The target was an anti-sigma regulatory factor from Actinomycetota.

Target sequence: MVDTIDLAVPADPIYVGLIRSAAAHIAAHADLTLDAIDDLRLAVDEAFAVLIAHNPESGTVSVRFHIHADHLAVEMTGPSGGPEPDRSSFAWTVLTALVHEVTTEVLPGKLVKLTLTAKAVASA

Starting nanobody, numbered sequentially along the chain: QLQLVESGGGLVQAGGSMRLSCAASGSVIDYFMGWHRQAPGKQRELVAAILSSKTIYDDSVKGRFTISRDNTKNTVYLQMNSLKVEDTAVYYCARREMGGKGYAYWGQGTQVTVSS

Folding the sequences together gives this model.
Amino acid sequence: MVDTIDLAVPADPIYVGLIRSAAAHIAAHADLTLDAIDDLRLAVDEAFAVLIAHNPESGTVSVRFHIHADHLAVEMTGPSGGPEPDRSSFAWTVLTALVHEVTTEVLPGKLVKLTLTAKAVASA
Amino acid sequence: QLQLVESGGGLVQAGGSMRLSCAASGSVIDYFMGWHRQAPGKQRELVAAILSSKTIYDDSVKGRFTISRDNTKNTVYLQMNSLKVEDTAVYYCARREMGGKGYAYWGQGTQVTVSS
Repeated sequence: MVDTIDLAVPADPIYVGLIRSAAAHIAAHADLTLDAIDDLRLAVDEAFAVLIAHNPESGTVSVRFHIHADHLAVEMTGPSGGPEPDRSSFAWTVLTALVHEVTTEVLPGKLVKLTLTAKAVASA
Repeated sequence: QLQLVESGGGLVQAGGSMRLSCAASGSVIDYFMGWHRQAPGKQRELVAAILSSKTIYDDSVKGRFTISRDNTKNTVYLQMNSLKVEDTAVYYCARREMGGKGYAYWGQGTQVTVSS
């Protein structure tokens, strides 16, 4: 059974704190370690910045949490307006250091989705 | 405004060691602090970064370079050992903003030249 939790905020940095707090709470429920929860909070912050970097005039950052038995997947979709993040970028390097896996895809309407996967086990 | 000042660069023989310092006019705690380098005619590239207790290194410097910080002095260091001619570049310190802002402050850079 996979539980899902959705939330959305305006594409404005003042709202990233809500996403960060939700991520920490959900990660604790998913039995992530304290270090993994802290890393995920930072990863969500960086991902948010990526998703709003090119077109902050309006739009929504949508977040879906997928709670699995052994991992937490966080899908974040935003109004990037530009190309998906370069895999050689500083942001990409930071994200991949903080969570187990990062993937991207471009969606209709010039939306970009980042998917962050954090493992719930001490398999670090 | 935040200022970052790099120092410690210069000329060094291949195989030698050098330590760079980045003095910040504000806090370095709770920020991604990074060292980047740019060789002539090349794009700027990440060398190393530190956030909380995590460190990140480019594969070309792994095992040779060490990033560290002293939060009481608002200073970030890059210890460079076993230097190679290809490490020759201008080295820049950066502080990545957090809180969804998506930008960084950069220093002016310090030249590192490795001679054979």

All structures and binding outcomes here were predicted by computation, not measured.

## Candidate 1: position 56

Mutating Ile56 to Thr in the binder's CDR2 was predicted to be deleterious. Ile56 had rested against target Thr93 and Ala97, and with Thr the binder could not be placed reliably. Thr keeps the branched shape but is smaller and polar, so it probably covered this helical patch less well. The starting design remained the running best.

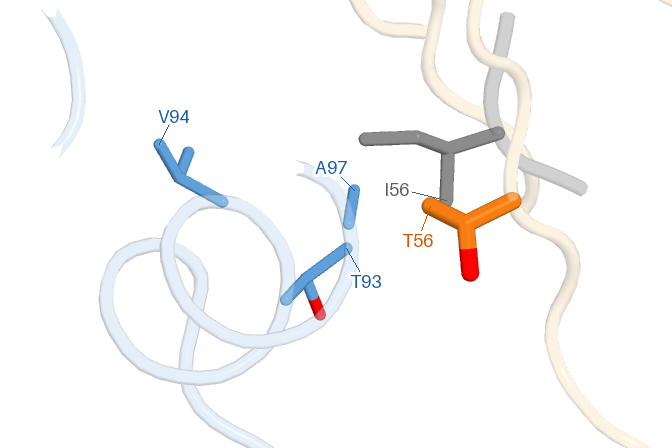
Binder Ile56 to Thr, with the old side chain in gray, the new one in orange, and target Thr93, Val94 and Ala97 in blue. Dashes in these pictures mark polar contacts in a single prediction; the text goes by what most predictions agree on, which may be fewer bonds.

## Candidate 2: positions 100 and 101

Two CDR3 mutations, Gly100 to Lys and Lys101 to Phe, were together predicted to be deleterious. The Gly100 backbone had hydrogen bonded to target Asp45, while Lys101 only grazed target Ala49. The variant gave no dependable complex. A side chain at 100 may have disturbed the loop's shape, but neither mutation was tested alone.

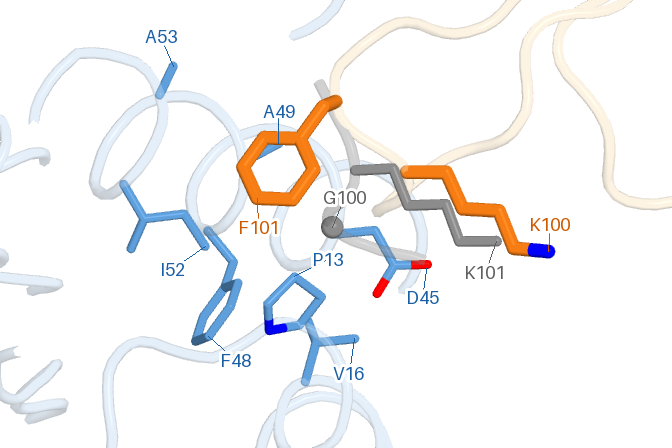
Binder Gly100 to Lys and Lys101 to Phe, with target residues including Asp45, Phe48, Ala49 and Ile52.

## Candidate 3: position 49

Changing the binder's Ala49 to Asp, in CDR2, was predicted to be deleterious. This Ala had no consistent contact with the target, and the variant's placement was uncertain, so contacts did not explain the result. One possibility was that a charge fitted poorly within the nanobody itself.

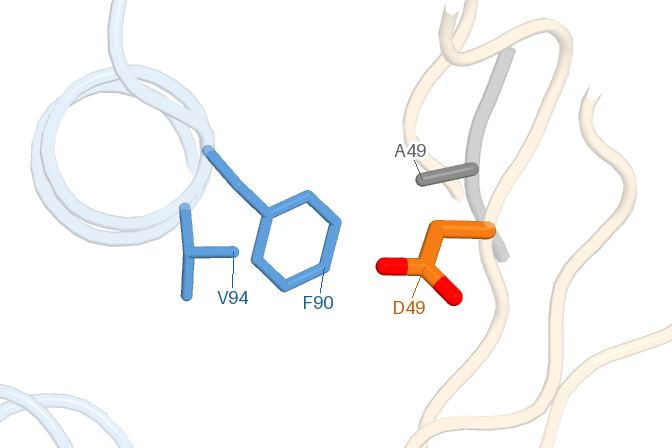
Binder Ala49 to Asp, shown with target Phe90 and Val94.

## Candidate 4: position 56

Ile56 to Met in CDR2 was predicted to be deleterious. Where Ile had packed against target Thr93 and Ala97, Met yielded no trustworthy arrangement. Since both polar Thr and flexible, nonpolar Met fell short, the site seemed to prefer the compact shape of Ile as well as its hydrophobicity.

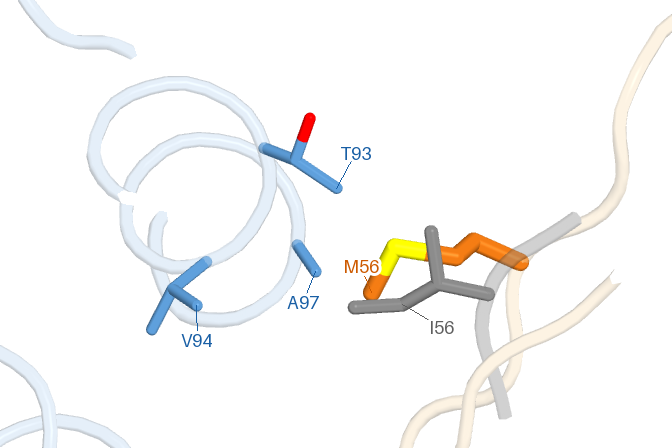
Binder Ile56 to Met, shown with target Thr93, Val94 and Ala97.

## Candidate 5: positions 32 and 54

Combining Phe32 to Met in CDR1 with Lys54 to Phe in CDR2 was predicted to be deleterious. Phe32 had packed against target Phe90 and Val94, and Lys54 had formed a salt bridge with target Asp39. No convincing binding mode emerged. Losing either the aromatic ring at 32 or the positive charge at 54 could have been responsible.

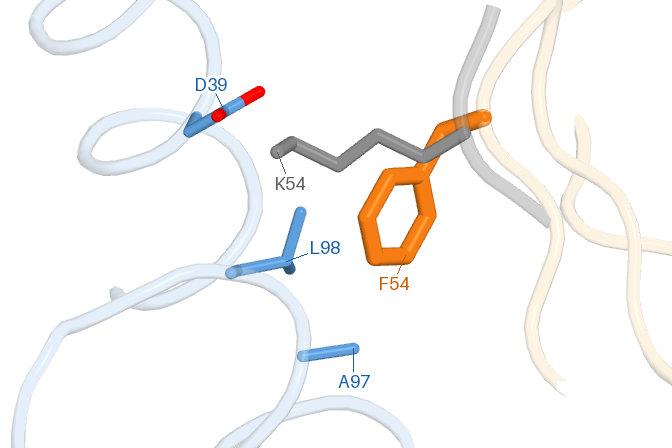
Binder Lys54 to Phe, with the variant laid onto the earlier design's pose beside target Asp39, Ala97 and Leu98.

## Candidate 6: position 102

In CDR3, Gly102 to Arg was predicted to be deleterious. Gly102 had only brushed target Ala49, and the Arg variant could not be positioned with confidence. With so little contact to lose, the cost may have come from crowding or from restricting the loop's backbone.

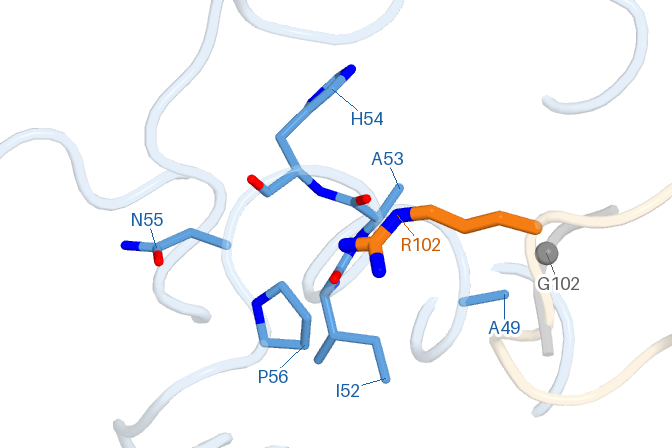
Binder Gly102 to Arg, with the variant overlaid on the earlier design's pose near target Ala49, Ile52 and Ala53.

## Candidate 7: position 54

The single CDR2 mutation Lys54 to Asn was predicted to be deleterious, leaving the starting design as the running best. Lys54 had lain against target Asp39 and paired with its charge, whereas the variant's contacts were uncertain. Asn is shorter and uncharged, so loss of the salt bridge was a plausible cause.

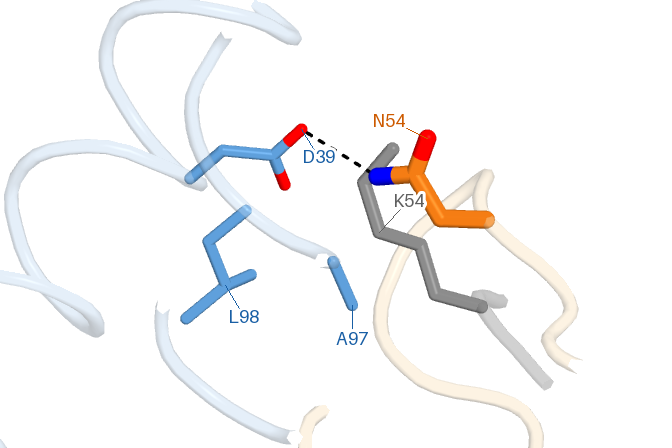
Binder Lys54 to Asn, shown with target Asp39, Ala97 and Leu98.

## Candidate 8: positions 51 and 96

Leu51 to Val in CDR2 plus Arg96 to Gly in CDR3 was predicted to be beneficial, and this candidate became the running best. Leu51 had packed against target Leu42, while Arg96 had formed a salt bridge with target Glu46 and leaned on Phe90. Their replacements made only glancing contact, Val51 with target Leu98 and Gly96 with Phe90.

The binder also shifted on the target. Its Phe32 gained packing against target Thr93, and its Met98 against Phe90 and Val94. Framework residues His36 and Leu46 came off target Phe90, and binder Gly100 lost its hydrogen bond to Asp45. The smaller side chains may have allowed a better overall fit, though neither mutation could be credited alone.

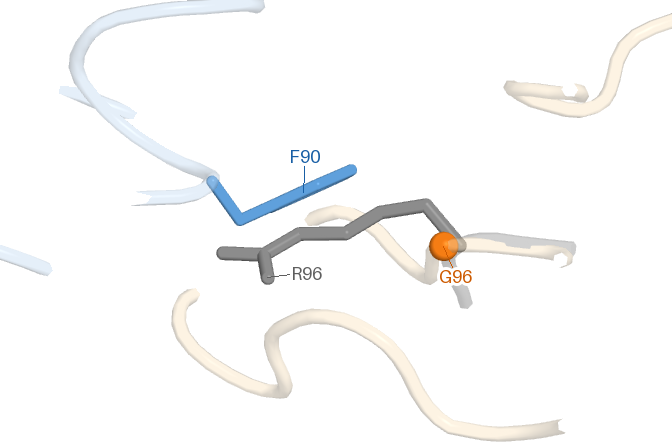
Binder Arg96 to Gly beside target Phe90, with the old binder laid onto the new pose.

## Candidate 9: position 98

Against the new running best, Met98 to Ser in CDR3 was predicted to be deleterious. Met98 had nestled among target Leu42, Phe90 and Val94, whereas Ser made no lasting contact. Neighbouring Gly99 also lost its backbone hydrogen bond to target Glu46. The long nonpolar side chain probably both filled this hydrophobic patch and steadied the loop.

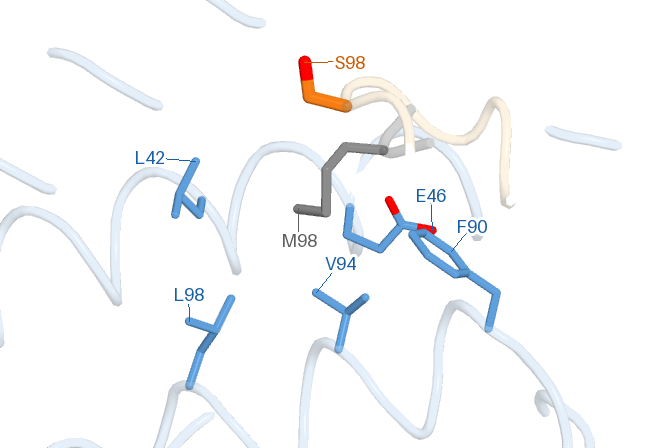
Binder Met98 to Ser, shown with target Leu42, Glu46, Phe90, Val94 and Leu98.

## Candidate 10: position 100

Gly100 to Ile in CDR3 was predicted to be strongly deleterious. In the shifted pose, the Gly100 backbone had hydrogen bonded to target Glu46; with Ile, no reliable complex was found. Gly can adopt backbone angles that other residues resist, which could explain both this result and the earlier candidate carrying Lys here.

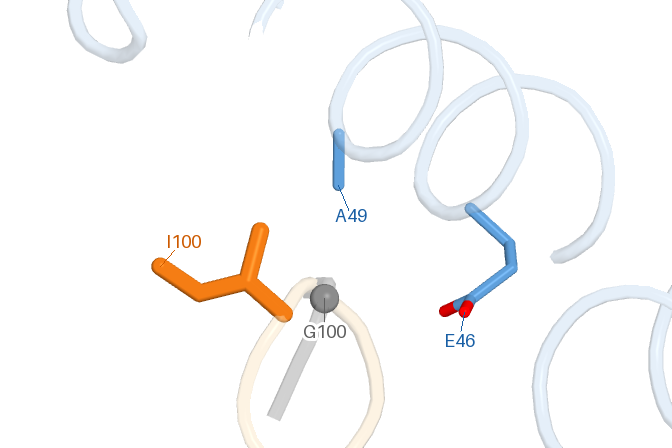
Binder Gly100 to Ile, shown with target Glu46 and Ala49.

## Candidate 11: position 102

Mutating Gly102 to Ser in CDR3 was predicted to be strongly deleterious. Gly102 had merely skimmed target Phe90, yet the variant had no well-defined placement. That faint contact did not account for so large a penalty. As with Arg, the loop may have needed the flexibility or small size of Gly.

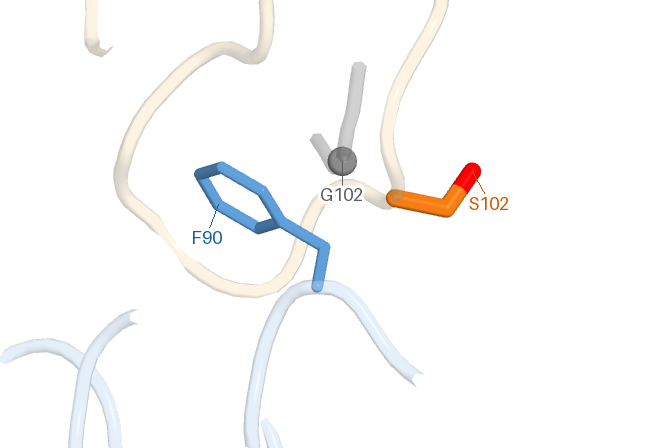
Binder Gly102 to Ser, shown with target Phe90.

## Candidate 12: position 103

The CDR3 mutation Tyr103 to Arg was predicted to be strongly deleterious. Tyr103 had packed against target Phe90, and the Arg variant could not be seated convincingly. A flexible, charged side chain was probably a poor substitute for an aromatic ring beside Phe90 in this design.

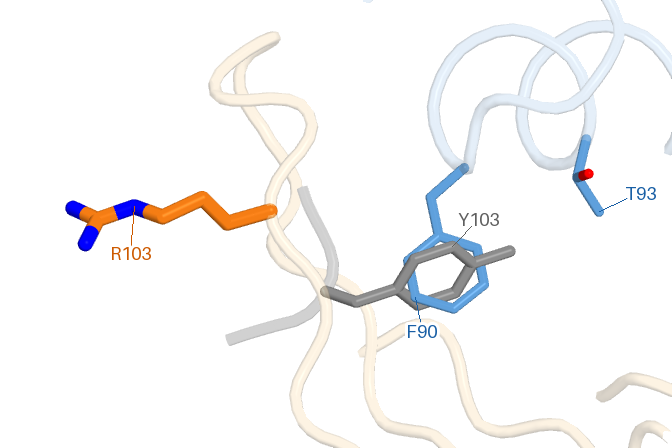
Binder Tyr103 to Arg, shown with target Phe90 and Thr93.

## Candidate 13: position 52

Ser52 to Gly in CDR2 was predicted to be beneficial and was carried into the running best. Ser52 had made no persistent contact, while Gly lightly touched target Asp39, Leu42 and Leu98. The clearer gains lay elsewhere: binder Asp30 packed against Leu42, and binder Ser53 gained packing with target Asp35 and a backbone hydrogen bond to Asp39. Removing the side chain may have let CDR2 settle closer to the helix.

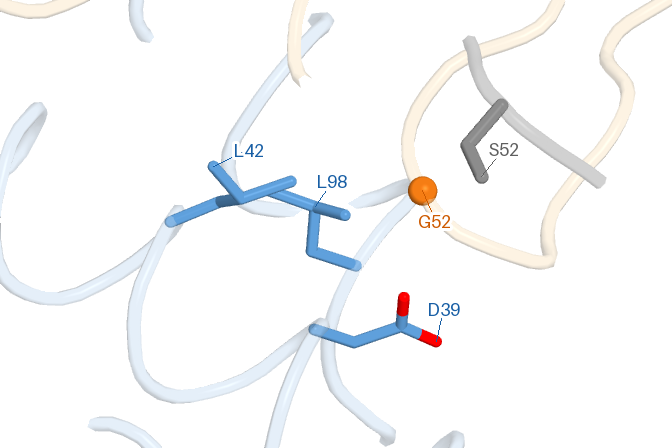
Binder Ser52 to Gly, shown with target Asp39, Leu42 and Leu98.

## Candidate 14: position 53

Changing Ser53 to Arg in CDR2 was predicted to be deleterious. Ser53 had sat against target Asp35 and hydrogen bonded to Asp39 through both backbone and side chain. Arg kept the Asp35 packing, bonded to that residue's backbone, and formed salt bridges with target Asp35, Asp38 and Asp39.

However, binder Asp30 came away from target Leu42, and binder Lys54 from target Ala97. The charge suited this acidic patch, but making room for Arg apparently cost more than the salt bridges returned.

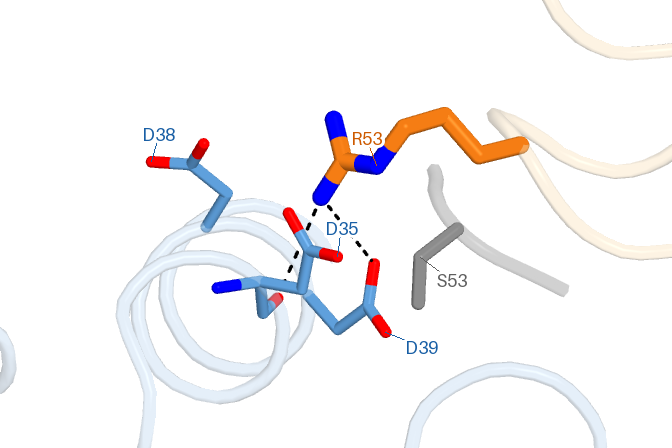
Binder Ser53 to Arg, shown with target Asp35, Asp38 and Asp39.

## Candidate 15: positions 51 and 102

Together, Val51 to Ile in CDR2 and Gly102 to Tyr in CDR3 were predicted to be deleterious. Ile kept the packing that Val now had with target Leu98 and added Leu42, while Tyr turned a faint touch on target Phe90 into real packing. Meanwhile, binder Lys54 and Ile56 both lost their packing with target Ala97. Added bulk may have displaced CDR2, though the two mutations' effects could not be separated.

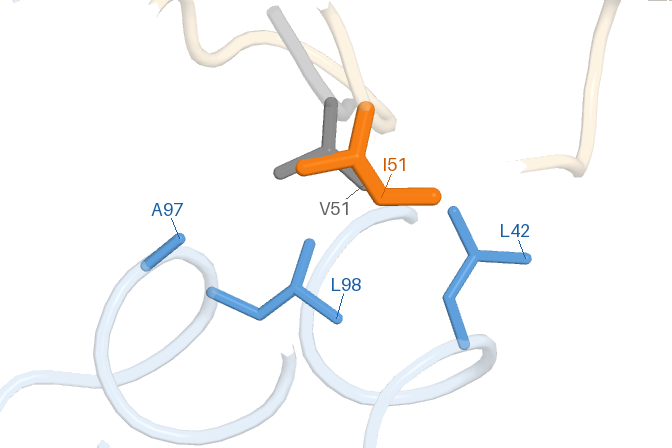
Binder Val51 to Ile, shown with target Leu42, Ala97 and Leu98.

## Candidate 16: position 96

Gly96 to Trp in CDR3 was predicted to be beneficial, giving a new running best. Gly had hardly reached target Phe90, whereas Trp packed against it, and binder Tyr103 ceased to do so. The broad indole ring was probably a better partner for Phe90. This also suggested that size alone had not been the problem with the original Arg96, if it had been a problem at all.

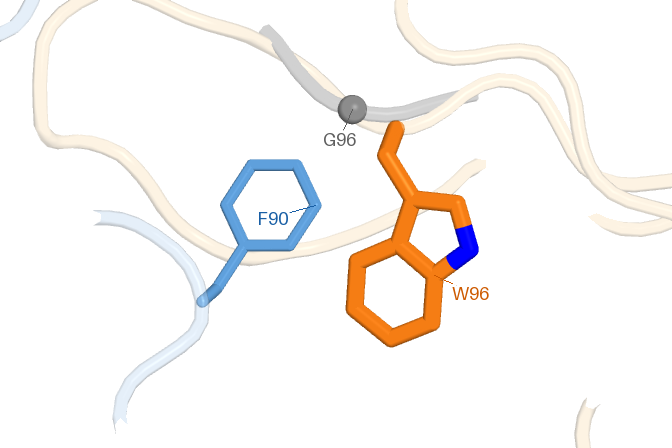
Binder Gly96 to Trp, shown with target Phe90.

## Candidate 17: position 32

In CDR1, Phe32 to Val was predicted to be deleterious and was not kept. Phe32 had packed against target Phe90 and Thr93, while Val contacted Phe90 and Val94. Binder Ile56 picked up Thr93, but binder Met98 lost Phe90. The smaller side chain seemed to support the cluster around Phe90 less well, consistent with the earlier candidate carrying Met at 32.

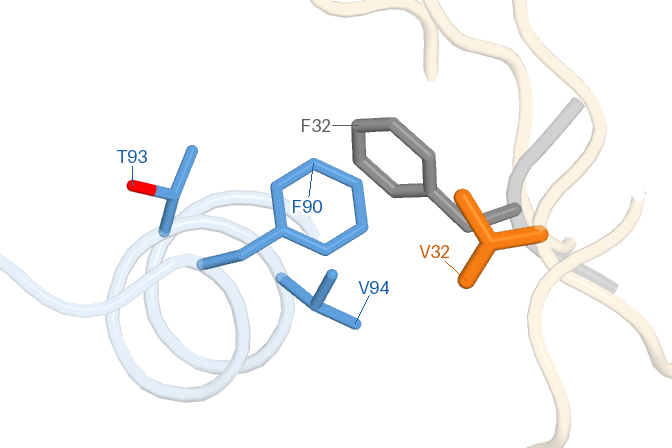
Binder Phe32 to Val, shown with target Phe90, Thr93 and Val94.

## The overall best and what the predictions favored

Candidate 16 was the overall best, differing from the start by Leu51 to Val, Ser52 to Gly and Arg96 to Trp. It was predicted to be far better than the starting design, with moderate confidence in the modelled interface.

Final sequence: QLQLVESGGGLVQAGGSMRLSCAASGSVIDYFMGWHRQAPGKQRELVAAIVGSKTIYDDSVKGRFTISRDNTKNTVYLQMNSLKVEDTAVYYCARWEMGGKGYAYWGQGTQVTVSS

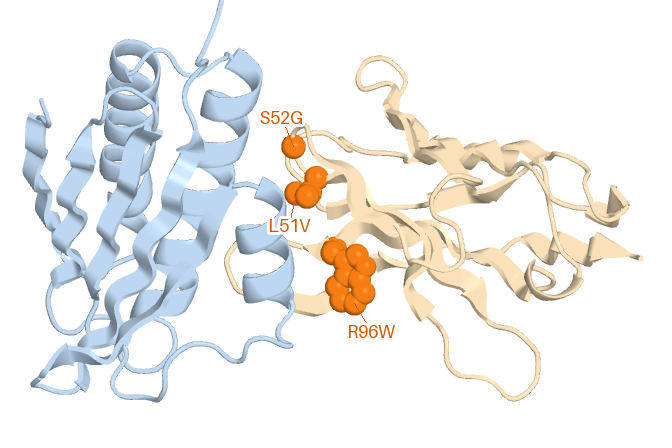
The whole final complex, with the target in pale blue, the binder in pale orange, and side chains that differ from the start as orange spheres.

The predictions favored aromatic and nonpolar side chains against the target's helical stretch from Phe90 to Leu98. Binder Phe32, Trp96 and Met98 gathered around Phe90, with Phe32 also reaching Thr93 and Met98 reaching Val94. Further along, compact branched residues fitted best, with binder Ile56 on target Ala97 and binder Val51 on target Leu98.

On the target's acidic side, they favored small residues and a well-placed positive charge. In CDR2, that meant Gly52, Ser53 to hydrogen bond with target Asp39, and Lys54 to pair with Asp39 while reaching target Ala97 and the Leu98 backbone. In CDR3, it meant Gly99 and Gly100 offering their backbones to target Glu46.

The predictions argued against adding side chains at binder positions 100 and 102, putting small polar residues at 56 or 98, and giving up the ring at 32 or the charge at 54. Arg was also disfavored at 53 and 103, as was Asp at binder position 49. Extra bulk was favored at 96, but not where its new contacts came at the expense of CDR2's packing against target Ala97.